The target was a bacterial HEPN domain-containing protein.

Target sequence: MRGNSQSAAIAREWIIKAENDLKNATHTLKMSRGCPTDTVCFHAQQCVEKYLKAFLVVRRIDFPKTHDIERLVSLLPENIWLRLSITEQRLLTTYAAVTRYPGEYDPIPLDEARLSVRLARRVRKEIRDILPKEILSPRRKY

Starting nanobody, numbered sequentially along the chain: EVQLVESGGGVVQPGGSLRLSCVASRINFRGSLMAWYRQTPGNQRDWLATIASSNIKSYADSVKGRFTVSRDNAKNTVYLQMNSLRPEDTALYYCRDDPNDYWGQGTLVTVSS

This is the structural model for those sequences.
Amino acid sequence: MRGNSQSAAIAREWIIKAENDLKNATHTLKMSRGCPTDTVCFHAQQCVEKYLKAFLVVRRIDFPKTHDIERLVSLLPENIWLRLSITEQRLLTTYAAVTRYPGEYDPIPLDEARLSVRLARRVRKEIRDILPKEILSPRRKY
Amino acid sequence: EVQLVESGGGVVQPGGSLRLSCVASRINFRGSLMAWYRQTPGNQRDWLATIASSNIKSYADSVKGRFTVSRDNAKNTVYLQMNSLRPEDTALYYCRDDPNDYWGQGTLVTVSS
Repeated sequence: MRGNSQSAAIAREWIIKAENDLKNATHTLKMSRGCPTDTVCFHAQQCVEKYLKAFLVVRRIDFPKTHDIERLVSLLPENIWLRLSITEQRLLTTYAAVTRYPGEYDPIPLDEARLSVRLARRVRKEIRDILPKEILSPRRKY
Repeated sequence: EVQLVESGGGVVQPGGSLRLSCVASRINFRGSLMAWYRQTPGNQRDWLATIASSNIKSYADSVKGRFTVSRDNAKNTVYLQMNSLRPEDTALYYCRDDPNDYWGQGTLVTVSS
């Protein structure tokens, strides 16, 4: 059971990690040669996952340990509509596994990796638009 | 302008097969997330299958095991192989460039004895 102050701190931690994932994905995507597109897509999925978890924490909604984006989206309150289609949710979910085992997935084209980052940015924006502003502001602690 | 053109619909008996095609033009096909939907009169469009340019695929439970999505990136074409067709598969079938919300005009599939 979490109080409001503890939930806010936990949500901020999720957001920090999500922002780091997006930074990794966007920086890696700039490589002109040998871009590890599976790694880009993995970090895009992680950004989406962590933003969803941050929101669920703020709303005090329990969630399982999962990479399944569709499962996390299903936990959102009915009045929260995220512009992320079922097809996009299932694609992102697959990206959590694309770096895990050699030979299991085809190479991901660069343009698809670009799509994954656009999806992550869309989710990031929509979640940030509905999060309390105090969650998005850095805490003053120094 | 973007165009998605579906074809291959027709009339088949229950248990039959059809292969639908969707030819895309003026889209970034190699970065696309293509999907198949269907619609019966008076109802919303139901998602059926998705295929990314990397060939990552997913299916709605109602068609899993019967329908197979595939793509030919050289021809800018997505396919839907429909097997073991049932009367409830009768619908207008649409191709979609999912993230960009571009739709084709649809191709009619009728399954009747």

All structures and binding effects here were computed, and however plausible they look, none was measured.

Round 1 tried R30Q/S54N on the starting design, the current lead at that point. The pair sharply weakened predicted affinity for the target. In the lead, R30 in CDR1 only grazed target P109, D111 and E112, while S54 in CDR2 lay against target I108 and hydrogen-bonded to E112 through both backbone and side chain. Asparagine may have fitted that spot poorly, but the variant had no reliable pose to show it.

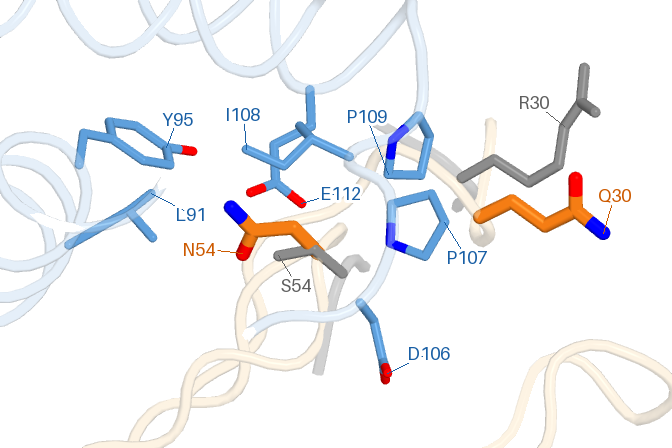
R30Q/S54N laid onto the lead's pose near target I108, P109 and E112, with old side chains in gray, new ones in orange and target residues in blue. The close-ups each come from a single predicted structure, whose polar contacts are dashed; a bond that most other predictions lack is treated as absent in the text.

Where A52P/N100D was made, in round 2, modelled affinity fell steeply. In CDR2, A52 had rested on target L91, and proline touched E112 as well. However, binder I56 lost target L91 and Y95, and binder S58 lost R90, suggesting that the rigid ring disturbed the loop. CDR3 position 100 had no steady contact in either form.

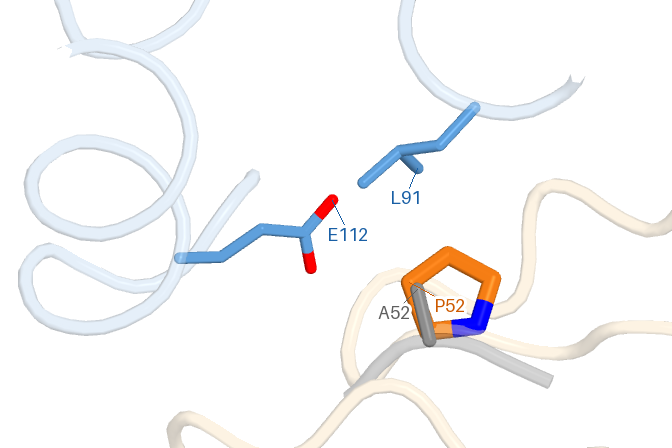
A52P beside target L91 and E112.

With G31Y/L33I in place for round 3, predicted binding was much weaker than for the current lead. Both swaps were in CDR1, where G31 had brushed target D111, E112 and L115, and L33 had packed against T87, E88 and L91. No dependable pose emerged. Tyrosine adds considerable bulk and isoleucine branches closer to the backbone than leucine, so either could have spoiled the fit.

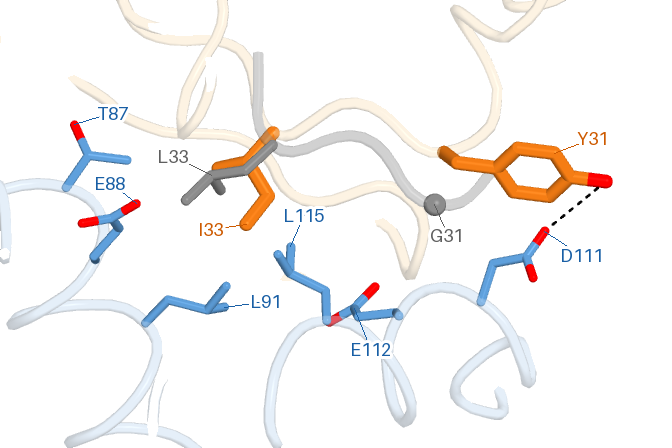
G31Y/L33I with target T87, E88, L91, D111, E112 and L115.

Round 4, S54Y/I56S, greatly reduced predicted affinity and left the pose uncertain. It put a large ring where serine had bonded to target E112. It also put a small polar group where I56, in the same loop, had covered target L91, T94 and Y95, a largely nonpolar patch that serine would be expected to shield poorly.

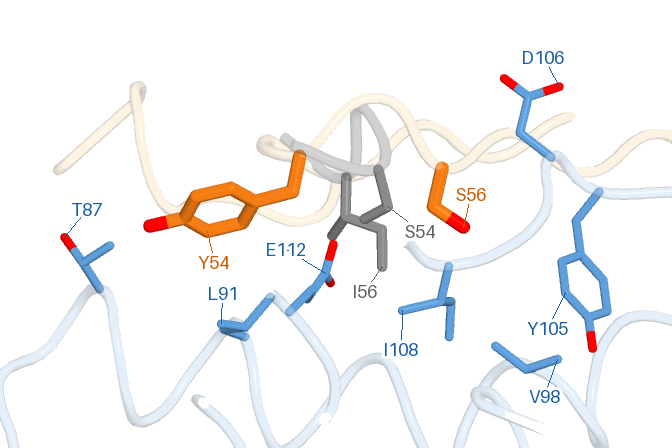
S54Y/I56S near target L91, I108 and E112.

Where A52P/S58T was made, in round 5, computed affinity again dropped a long way. Threonine kept the contact that CDR2 residue S58 had with target R90. Proline touched target L91 and E112, and binder I56 once more came away from L91 and Y95. The same loss with two different partner swaps made the proline its likely cause.

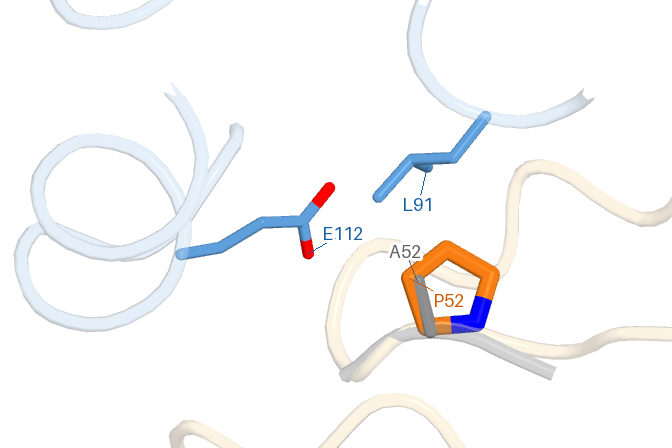
A52P next to target L91 and E112.

With G31S/S58K in round 6, predicted binding was far below the current lead's, and the binder could not be placed with confidence. Serine added little bulk near target D111 and E112. Lysine brought a positive charge to a position that had leaned on target R90, so repulsion was a possible, though untested, explanation.

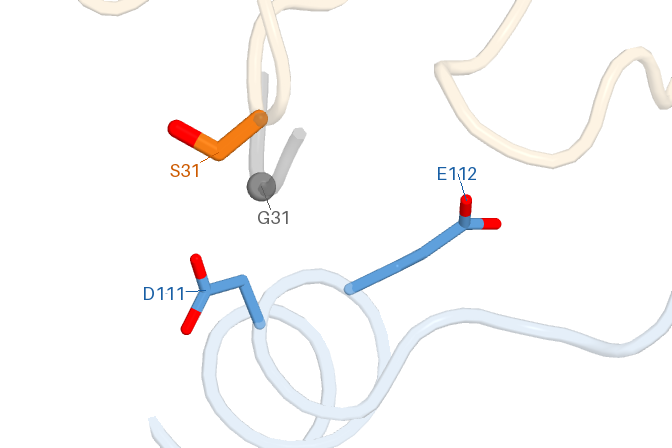
G31S near target D111 and E112.

The round 7 pair, N55D/P99I, heavily weakened modelled affinity. N55 in CDR2 had only skimmed target D106, and P99 in CDR3 had packed against target L115. Aspartate may have been repelled by D106, and removing proline may have loosened CDR3, but there was no trustworthy pose to check either idea against.

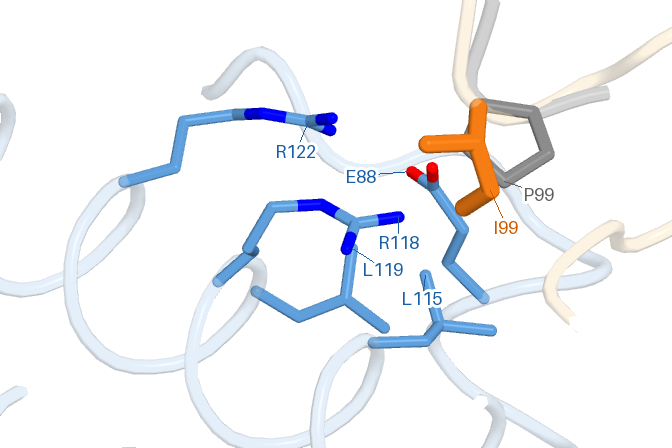
P99I near target L115 and R118.

Where I56A/Y59R was made, in round 8, predicted affinity plunged and no convincing pose was found. Alanine is probably too short to cover target L91, T94 and Y95 as I56 had. Y59, also in CDR2, had bonded to target R90 through its backbone. Arginine could in principle do the same, but it added positive charge nearby.

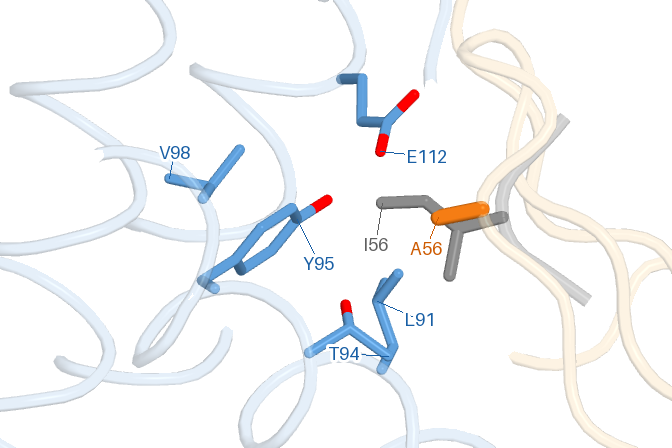
I56A facing target L91, T94 and Y95.

With S58W/D98N in round 9, predicted binding was weaker than for the current lead. Tryptophan reached target L91 in addition to R90. In CDR3, asparagine kept the hydrogen bonds of D98 to target S85 and T87 and removed a negative charge near E88, though it no longer packed on T87. Elsewhere, binder N28 lost its hydrogen bond to target D111, framework W47 left I86, and the Y59 backbone let go of R90. These losses apparently outweighed the local gains.

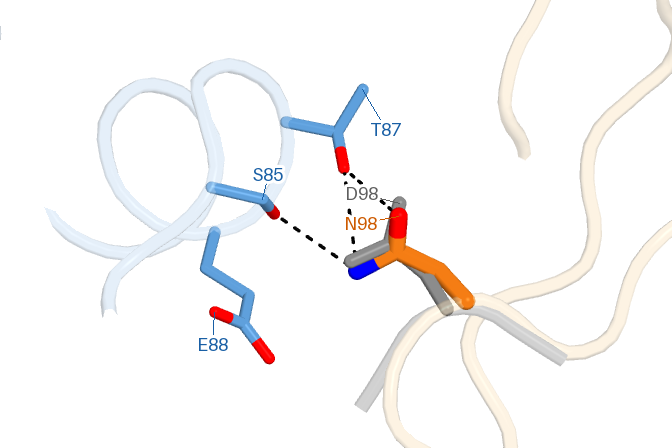
D98N with target S85, T87 and E88.

Round 10, D98E/P99L, cut predicted affinity severely and gave no settled pose. Glutamate retained the negative charge near target E88 while lengthening the side chain that had bonded to S85 and T87. Leucine replaced the proline against target L115. As in round 7, a nonpolar substitute may have lacked proline's shape or stiffness.

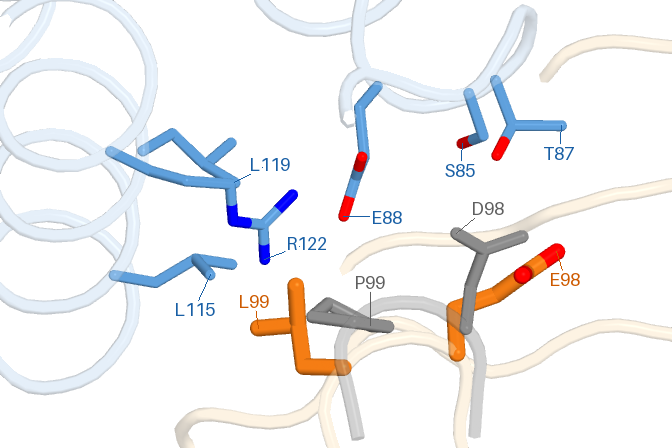
D98E/P99L near target S85, T87, E88 and L115.

Where G31N/T50S was made, in round 11, modelled affinity climbed, and this variant became the current lead. Asparagine turned glycine's glancing contact into packing and a hydrogen bond with target D111, whose carboxylate is a good partner for an amide. In CDR2, S50 stayed against target T87, and binder W47 switched from packing on T87 to hydrogen-bonding with it. Binder N28 lost its bond to D111, and L33 lost contact with E88. Either swap could have supplied the net gain.

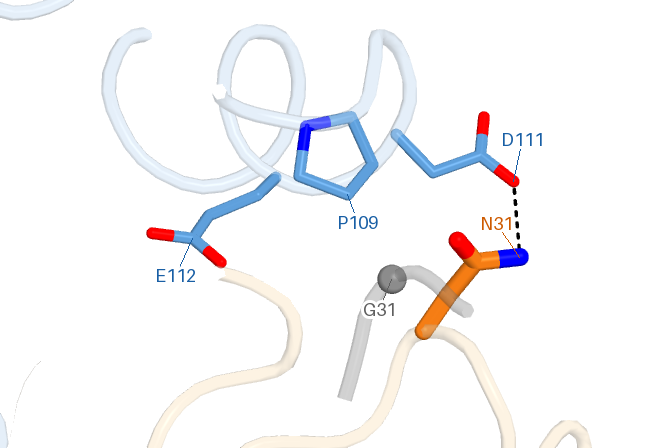
G31N beside target P109, D111 and E112.

With S32L/R96F added in round 12, predicted binding was stronger than for the current lead, and the variant took its place, carrying G31N/T50S along. S32 in CDR1 had made no steady contact, whereas leucine packed against target D111 and L115. At the base of CDR3, R96 had grazed target S85, and phenylalanine made no lasting contact. Binder L33 and D98 now packed on target E88, while N31 lost its D111 contacts and D98 its hydrogen bond to T87. Covering nonpolar L115 was the most visible reason for the gain, although R96F may have helped indirectly.

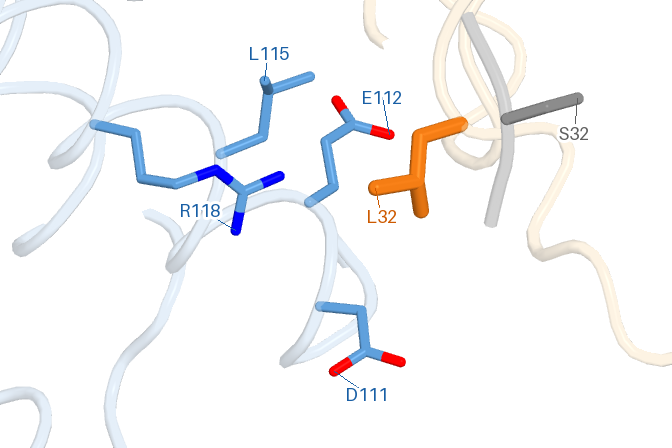
S32L with target D111, E112, L115 and R118.

Round 13 applied L33S/I56L to this lead and greatly weakened predicted affinity. Both original residues had touched target L91, with L33 also on T87 and E88, and I56 on T94 and Y95. Serine removed most of one nonpolar side chain and leucine reshaped the other. With no reliable pose, poorer coverage of this patch remained an inference.

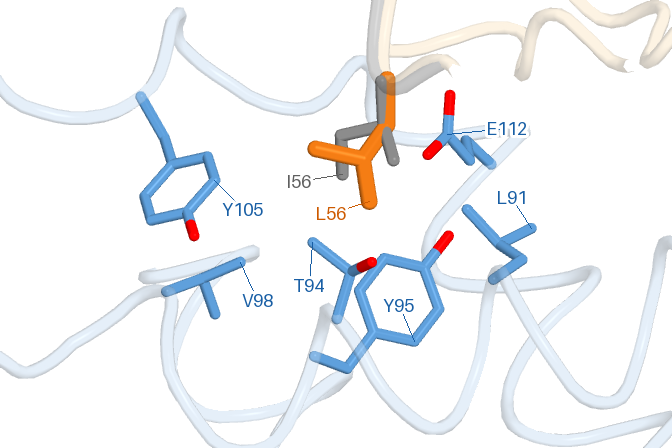
I56L laid onto the lead's pose near target L91, T94 and Y95.

Where L32H/S54K was made, in round 14, computed affinity fell far and the pose became uncertain. Histidine offered a more polar surface than leucine to target D111 and L115. Lysine might have been expected to suit target E112, but it is much longer than the serine that had bonded there, and may not have fitted beside I108.

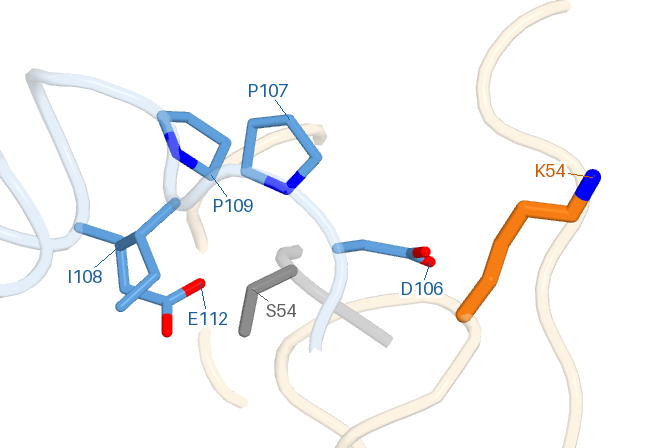
S54K laid onto the lead's pose near target I108, P109 and E112.

With L32R/D98G in round 15, predicted binding was much weaker than for the current lead. The charges looked favorable, with arginine near target D111 and one acid fewer beside E88. Yet the pair gave up the leucine on target L115 and the side chain that bonded to S85, which perhaps mattered more. No confident placement was obtained.

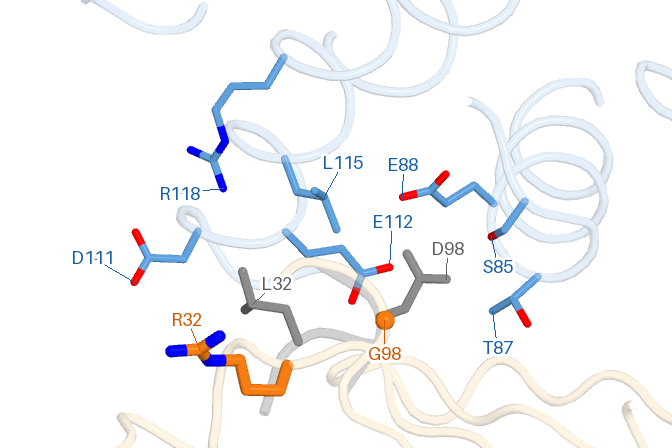
L32R/D98G near target S85, E88, D111 and L115.

The round 16 pair, S54V/S58N, lowered modelled affinity by a wide margin. Asparagine stayed on target R90 and added a hydrogen bond to T94. Valine, which has no hydroxyl, merely brushed target D106, and the I108 contact and both hydrogen bonds from position 54 to E112 were gone. The new bond to T94 apparently could not make up for them.

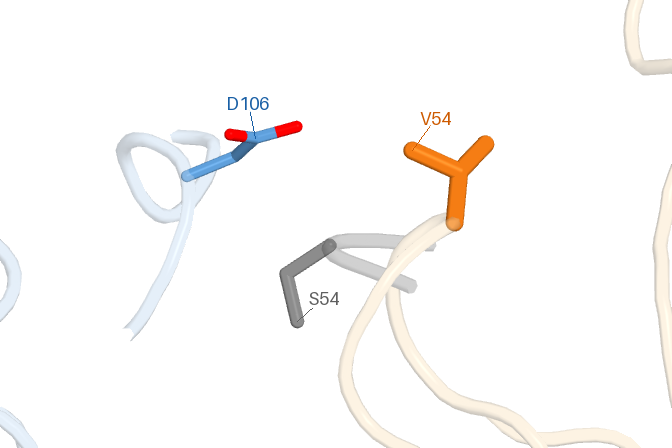
S54V near target D106, with the old binder laid onto the new pose.

Where S53K/S58Y was made, in round 17, predicted affinity declined. In CDR2, lysine packed against target P109 and D111, formed a salt bridge with D111 and kept the backbone bond to E112, but gave up serine's side-chain bond to E112. Tyrosine lay on target R90 and L91 and hydrogen-bonded to T94 and the R90 backbone. Meanwhile binder I56 lost Y95 and Y59 lost its backbone bond to R90. That bond had also vanished with tryptophan in round 9, suggesting that a large ring at 58 displaced its neighbor.

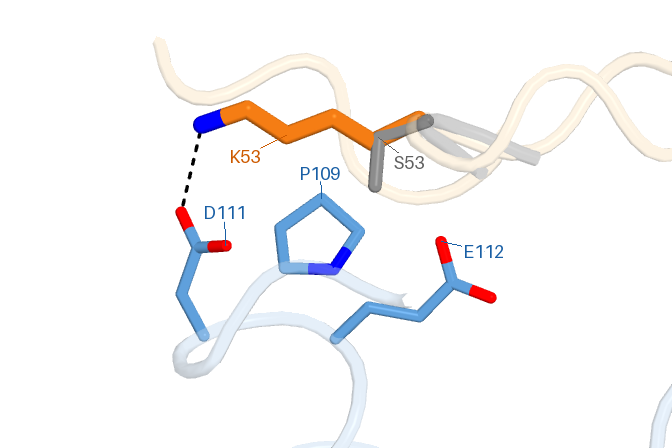
S53K with target P109, D111 and E112.

With S53V/S54H in round 18, predicted binding was far weaker than for the current lead, and no dependable pose was found. The swaps removed both serine hydroxyls that had bonded to target E112. Valine cannot replace such a bond, and histidine was probably too bulky to reproduce it.

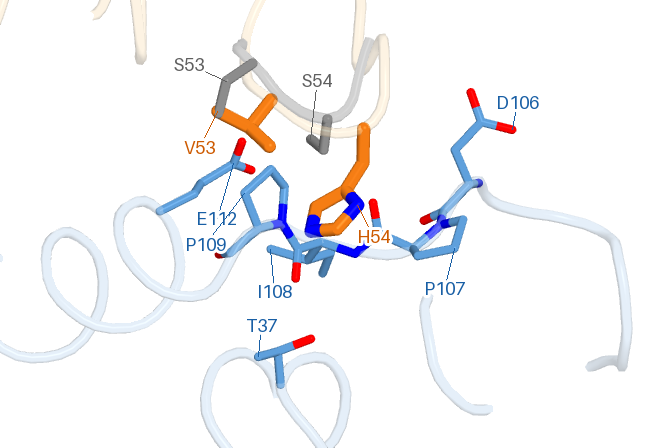
S53V/S54H laid onto the lead's pose near target I108, P109 and E112.

The best design overall came from round 12 and carried G31N/S32L/T50S/R96F. Its predicted binding was far better than the starting design's, and its modelled interface was confident and included a salt bridge from binder R30 to target D111.

Final sequence: EVQLVESGGGVVQPGGSLRLSCVASRINFRNLLMAWYRQTPGNQRDWLASIASSNIKSYADSVKGRFTVSRDNAKNTVYLQMNSLRPEDTALYYCFDDPNDYWGQGTLVTVSS

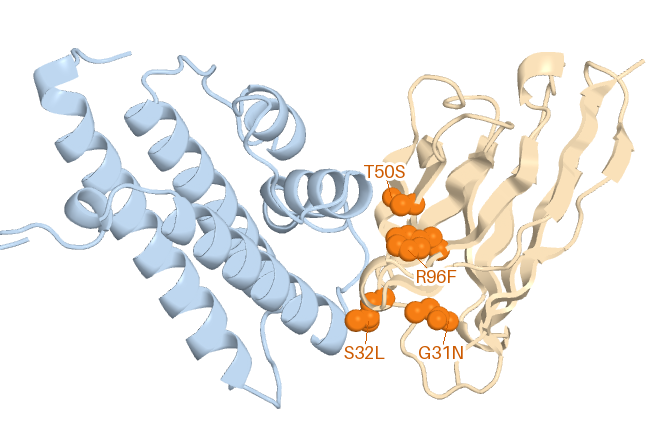
The final complex, with the target in pale blue, the binder in pale orange and side chains that differ from the start as orange spheres.

The predictions favored a binder with nonpolar side chains over target L91, Y95 and L115, and short polar ones facing E112. On the binder, that meant L33, A52 and I56 around L91, L32 and P99 on L115, and serines at 53 and 54 bonding to E112. Binder W47, S50, S58 and the Y59 backbone held the target's I86, T87 and R90, with D98 bonding to S85 and R30 pairing with D111.

They disfavored designs with proline at binder position 52, large rings at 58, smaller or reshaped side chains at 33 and 56, or any tested replacement of S54 or P99. Since every swap came with a partner, these preferences were inferred from pairs. The better-predicted designs changed positions with little or modest contact and left the CDR2 hold on target L91 and E112 intact.